# Designing a minibinder for DNA polymerase III subunit chi

The target is DNA polymerase III subunit chi from Hahella.

Target sequence: MPKKADFYLLNTATPEAVNQFVCRLAEKAVRLGNHIYIACRNQEQLQFLDDLLYEFKPDSFLPHALVEESDGKAPIELGSGIHPHQPPAVVVNLSPVVYTETSRVIEIVPNASAEKHIARNKFREYKEVGFEMKTHSLEL

Starting binder sequence: PTLNEEGLTPEQREALERFRRAAGRFLVAFRDASSEEDLARVKELKRAVYREINAQLRVFSEEQVAIIVEELNARAEEIARR

Computed backbone of the complex, before any changes:
Amino acid sequence: MPKKADFYLLNTATPEAVNQFVCRLAEKAVRLGNHIYIACRNQEQLQFLDDLLYEFKPDSFLPHALVEESDGKAPIELGSGIHPHQPPAVVVNLSPVVYTETSRVIEIVPNASAEKHIARNKFREYKEVGFEMKTHSLEL
Amino acid sequence: PTLNEEGLTPEQREALERFRRAAGRFLVAFRDASSEEDLARVKELKRAVYREINAQLRVFSEEQVAIIVEELNARAEEIARR
Repeated sequence: MPKKADFYLLNTATPEAVNQFVCRLAEKAVRLGNHIYIACRNQEQLQFLDDLLYEFKPDSFLPHALVEESDGKAPIELGSGIHPHQPPAVVVNLSPVVYTETSRVIEIVPNASAEKHIARNKFREYKEVGFEMKTHSLEL
Repeated sequence: PTLNEEGLTPEQREALERFRRAAGRFLVAFRDASSEEDLARVKELKRAVYREINAQLRVFSEEQVAIIVEELNARAEEIARR
């Protein structure tokens, strides 16, 4: 089975809208029965997303854990860098570099020139490694 | 789908009872909230429910916790539609 890279091109660049989309994506993935790992850019974003997952939908409980505190049972794990124990089935990659230690990576591309430049470089790199590429244009 | 409660260990039964108590307090507060103070209390009670979910993950399987959480989410979604 080839590894898959899905690029989500957003129609906004605001950090708030991007992080809200990440939470909705995580919820959808869990509802489809997937375990996911969110590879955050840095510790600040990790803390922000951890808090946001508590609050983004007042009528919804979405179990999640920091990867260092998890025993692997939470459907959503958050961390910085590569997952320390086992290859996650689905990774949402928020870091500026590719994440190839997974069977499926989801890349989020905010609507900004710098972010699009980074995304084009990542797209090329995933393709060179042999990932099956898909692109999705989304209105938020 | 409901959780099969026959044969629970004492630890599992205690965890489930604590979860249900926290969930009940949250649901009542969520249903009745109208002020900023009420909304702040709802957030506190939601975090209390999350602490019990994390405790239940330690003594239940992922599938069992999903059943419990799905039931809570359905009740909260019903309240939110009003």

All structures here are computed, and each substitution's effect on binding is inferred from a predicted interface rather than measured.

## Around the target's F61 loop

What happens when the starting binder, our first parent, takes Y to V at position 50 and A to R at position 76?

Result: The variant is expected to be a weaker binder. Y50, on the binder's second helix, lies against target Y54, F61, L62 and H64 and hydrogen-bonds to the L62 backbone. Valine reaches only Y54 and F61. R76 adds contact with target P58, while binder F30 loses P58 and D59. Either substitution could be responsible.

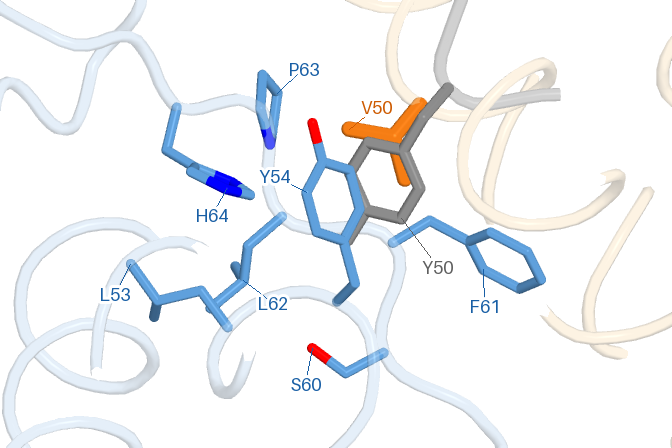
Y to V at binder position 50, near target Y54, F61, L62 and H64, with the old side chain gray, the new one orange and target residues blue. The close-ups each come from a single predicted structure, whose polar contacts are dashed; the discussion ignores those that don't recur across predictions.

How does I to K at position 53 fare?

Result: A much weaker binder is expected, with no reliable placement on the target. The parent's I53 rests against target F61 and P63, nonpolar neighbours that probably accommodate a charge poorly.

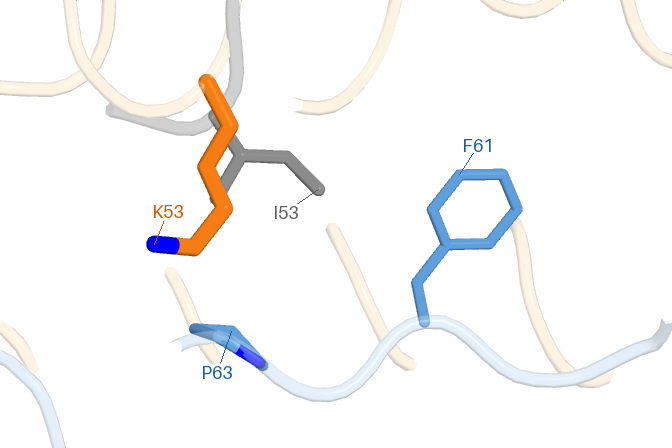
I to K at position 53, overlaid on the earlier pose beside target F61 and P63.

What about L to M at position 72, on the third helix?

Result: This variant is expected to bind far more weakly, and its position is uncertain. Binder L72 touches target F61. Methionine is also hydrophobic, so leucine's branched shape may matter, though the contacts do not settle this.

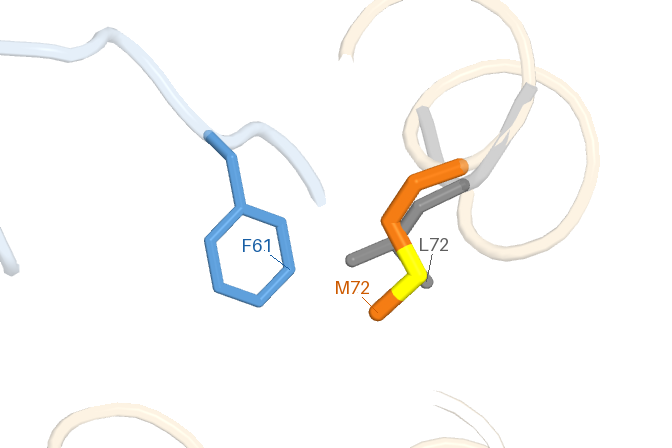
L to M at position 72, beside target F61.

What follows from E to D at position 77?

Result: Expect a weaker binder. Binder E77 forms a salt bridge with target R31. The shorter aspartate loses it and sits near target D59, where like charges probably repel.

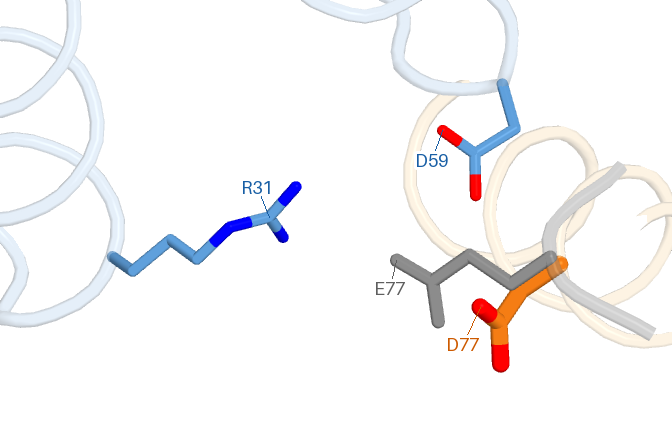
E to D at position 77, with target R31 and D59.

How does the binder respond to R to E at position 47 with N to Q at position 73?

Result: It is expected to be much weaker. Binder R47 leans on target Y54 and pairs with E55, whereas glutamate finds no steady partner. Q73 keeps asparagine's hydrogen bond to the target F61 backbone and adds one to the D59 backbone, but stops nestling against F61. Charge reversal is a plausible cause, although it is not isolated.

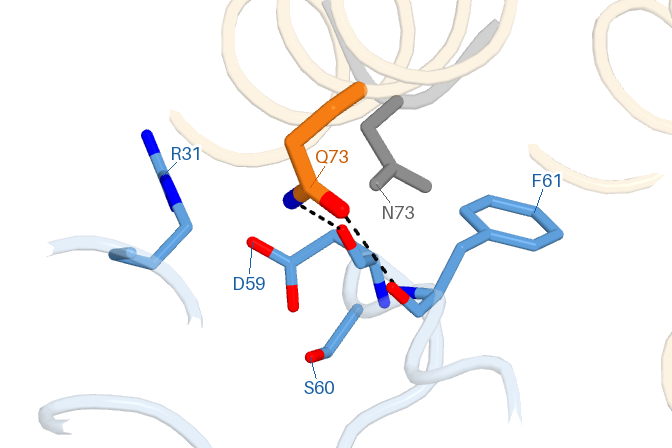
N to Q at position 73, with target R31, D59, S60 and F61.

What comes of V to W at position 49 and Y to W at position 50?

Result: The pair is expected to make a far weaker binder, with no dependable docking arrangement. Binder V49 and Y50 both touch target F61. Two tryptophans may crowd it, and W50 lacks tyrosine's hydroxyl.

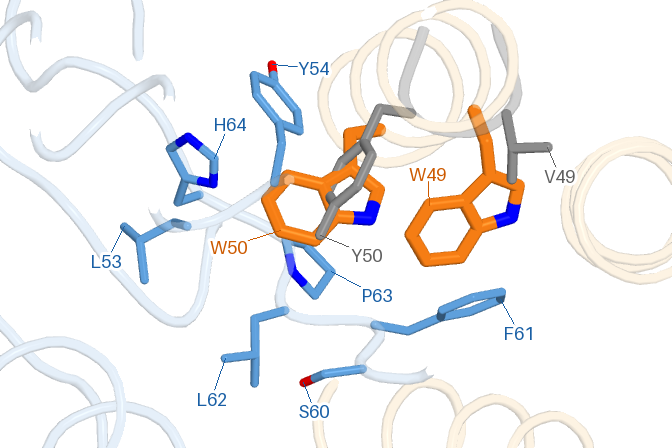
V to W at position 49 and Y to W at position 50, near target Y54, F61, L62 and H64.

## Beside target P58 and D59

On the first helix, what does F to N at position 30 do?

Result: A much weaker binder is expected. Binder F30 covers target P58 and D59, while asparagine offers only a hydrogen bond to D59. That bond apparently cannot replace an aromatic ring against proline.

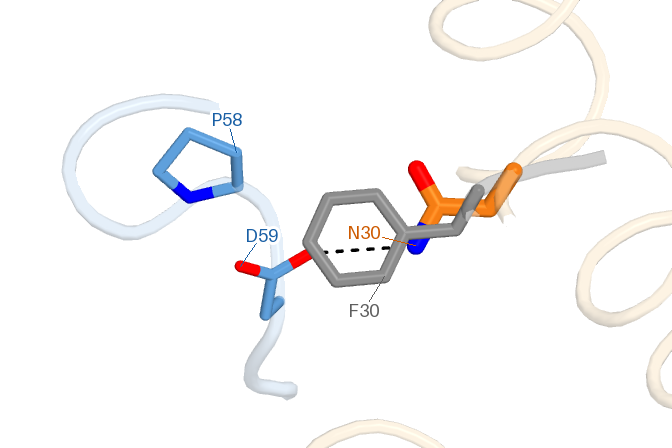
F to N at position 30, beside target P58 and D59.

And E to H at position 77?

Result: This variant is expected to be a stronger binder, and it becomes the parent. Histidine gives up the salt bridge to target R31 and hydrogen-bonds to target D59. Together with the aspartate variant, this suggests that the position is better served by a hydrogen-bond donor than by an acid.

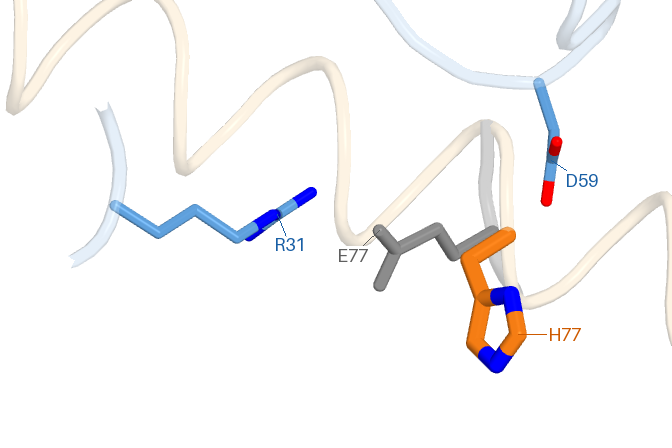
E to H at position 77, with target R31 and D59.

What is the effect of F to Y at position 30, V to I at position 69 and A to R at position 80?

Result: Together they are expected to yield a much weaker binder. Y30 only grazes target P58 and D59, which phenylalanine covers. I69 extends valine's contact with target F61 to P63, and R80 touches D59 as alanine does. The loss at position 30 echoes the asparagine variant, but the cause remains unassigned.

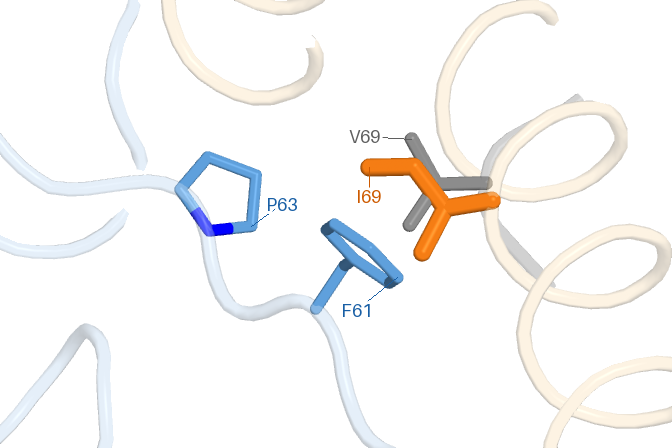
V to I at position 69, beside target F61 and P63.

## Target K73 and the F61 loop

What changes with E to A at position 62?

Result: The variant is expected to bind about as well as the parent, which stays. Binder E62 touches and hydrogen-bonds to target H35, while alanine merely brushes H35 and K73. That bond therefore seems dispensable.

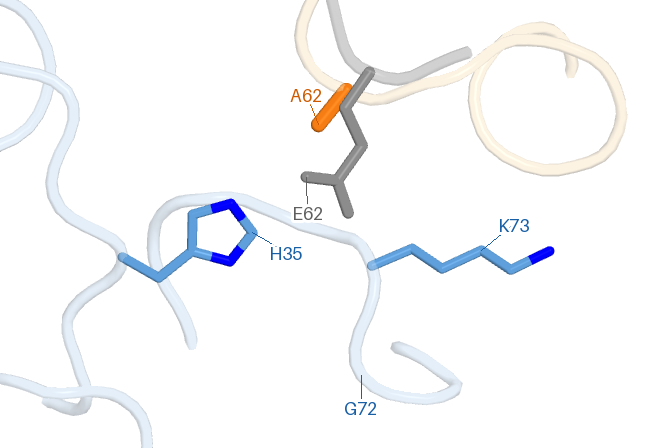
E to A at position 62, with target H35, G72 and K73.

How about K to Q at position 46 alongside L to A at position 72?

Result: Expect a far weaker binder, one that cannot be placed with confidence. Binder K46 hydrogen-bonds to the backbone of target Y54, K57 and S60 and touches F61. Glutamine may not reproduce those bonds, but shrinking binder L72 beside F61 could suffice, given the methionine result.

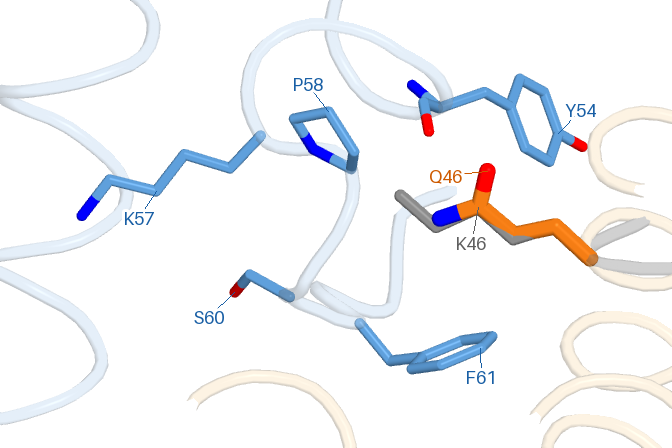
K to Q at position 46, overlaid on the earlier pose with target Y54, K57, P58, S60 and F61.

Where do I to F at position 53, L to V at position 72 and A to Q at position 76 lead?

Result: The combination is expected to be a much weaker binder, again without a trustworthy pose. In the parent, I53 and L72 meet target F61, and A76 meets D59. Both replacements facing F61 remain hydrophobic, so altered shape may be the trouble, though Q76 could contribute.

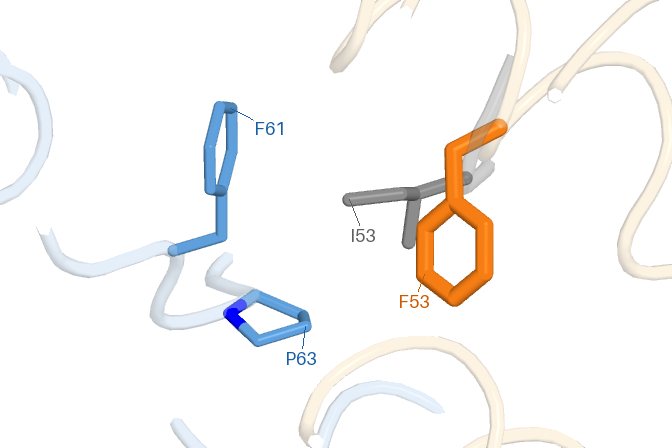
I to F at position 53, overlaid on the earlier pose beside target F61 and P63.

What happens with K to I at position 46 and E to S at position 62?

Result: A stronger binder is expected, and both substitutions are carried forward. I46 trades lysine's backbone hydrogen bonds for nonpolar contact with target P58 and F61. S62 leaves target H35 and hydrogen-bonds to the K73 backbone. Binder F26 also gains P58 and binder L57 gains A74, while binder K43 loses a salt bridge to E55. Better hydrophobic coverage may explain the gain, but serine could share the credit.

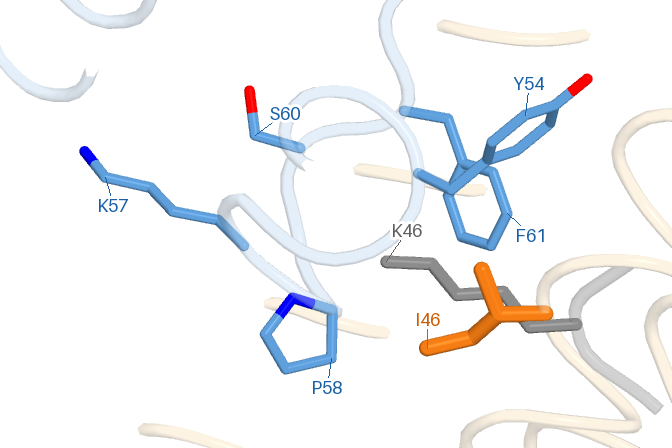
K to I at position 46, with target Y54, K57, P58, S60 and F61.

What do E to R at position 44, N to D at position 54 and L to Y at position 57 bring?

Result: The variant is expected to be a stronger binder and takes over as parent. Binder position 44 has no steady target contact before or after, and D54 loses asparagine's faint touch on target H64. Y57 keeps leucine's contacts with target K73 and A74, including a backbone hydrogen bond to K73, and also reaches P63. The ring's extra reach is a likely contributor, though it is not tested alone.

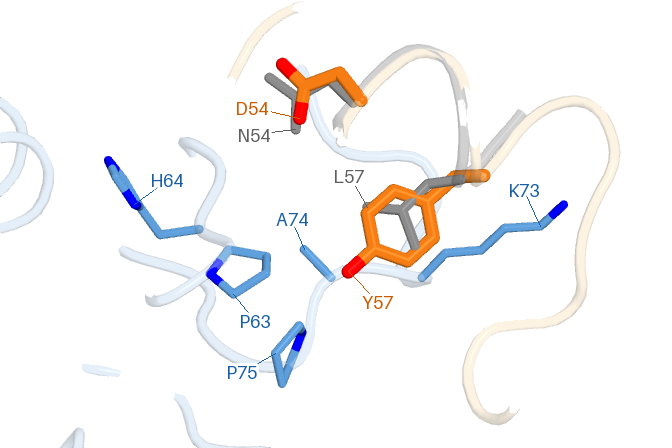
L to Y at position 57 and N to D at position 54, with target P63, H64, K73, A74 and P75.

How do F to D at position 26, Y to I at position 57 and L to F at position 72 fare?

Result: This is expected to be a far weaker binder, and its placement is unresolved. Binder F26 lies against target P58 and F61, an unpromising setting for an acid. Isoleucine removes the ring that reaches target P63, and F72 adds bulk where leucine meets F61. Any of these could be to blame.

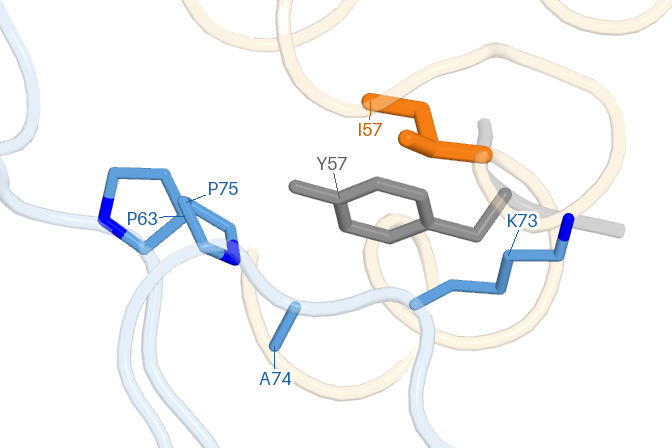
Y to I at position 57, with target P63, K73, A74 and P75.

## Near target E55

What results from K to I at position 43 and A to W at position 76?

Result: A much weaker binder is expected, docked in a different way. The parent's K43 touches target E55 and its A76 touches D59. Now I43 meets target G33 and H35, while W76 meets Y54, F61, P63 and H64. Tryptophan may be too large for the original arrangement, although losing lysine may also matter.

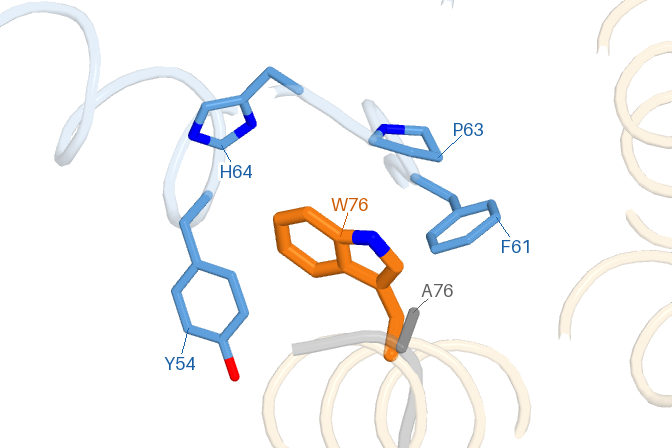
A to W at position 76, with the old binder overlaid on the new pose, beside target Y54, F61, P63 and H64.

What about F to V at position 26 with K to R at position 43?

Result: The variant is expected to be a weaker binder. Valine loses phenylalanine's contact with target P58 and scarcely reaches F61, while R43 touches target E55 just as lysine does. Binder F30 regains D59. The missing ring is the likelier cause, though the substitutions are not separated.

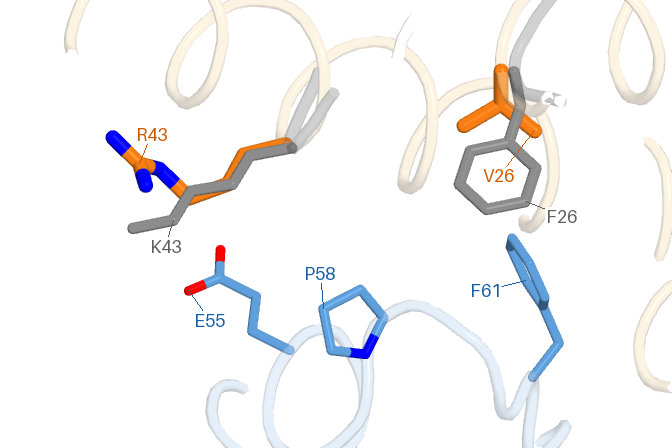
F to V at position 26 and K to R at position 43, with target E55, P58 and F61.

## What the target wants

The best design carries R44, I46, D54, Y57, S62 and H77. It has a confidently modelled interface and is expected to be a much stronger binder than the starting design.

Its sequence: PTLNEEGLTPEQREALERFRRAAGRFLVAFRDASSEEDLARVKRLIRAVYREIDAQYRVFSSEQVAIIVEELNARAHEIARR

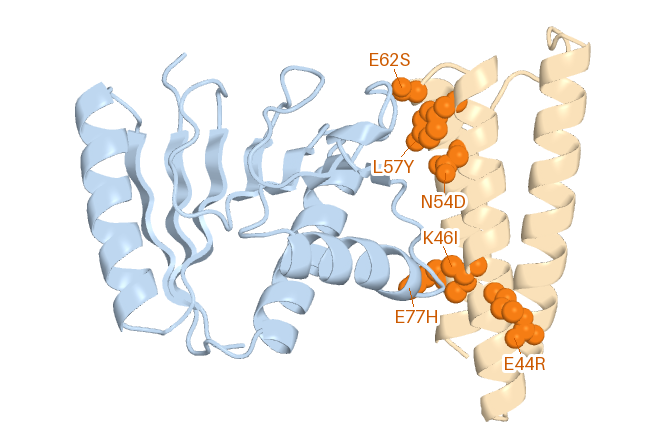
The whole final complex, with the target pale blue, the binder pale orange and side chains that differ from the start as orange spheres.

The predictions favor a closely fitted hydrophobic surface around target P58, F61 and P63. Binder F26, F30, Y50 and Y57 supply aromatic rings, while I46, V49, I53, V69 and L72 supply aliphatic side chains. Single substitutions support F30, I53 and L72 most directly; the other preferences come from contacts and combined changes.

Around that surface, the favored design uses binder R47 to pair with target D51 and E55, H77 to hydrogen-bond to D59, and Y50, S62 and N73 to bond to the target backbone. Small alanines at binder positions 76 and 80 sit against D59.

The predictions argue against a charge at binder position 53, a polar replacement for F30 and an acid at position 77. They also counsel caution with extra bulk near target F61, and with replacing binder L72 even by another hydrophobic residue.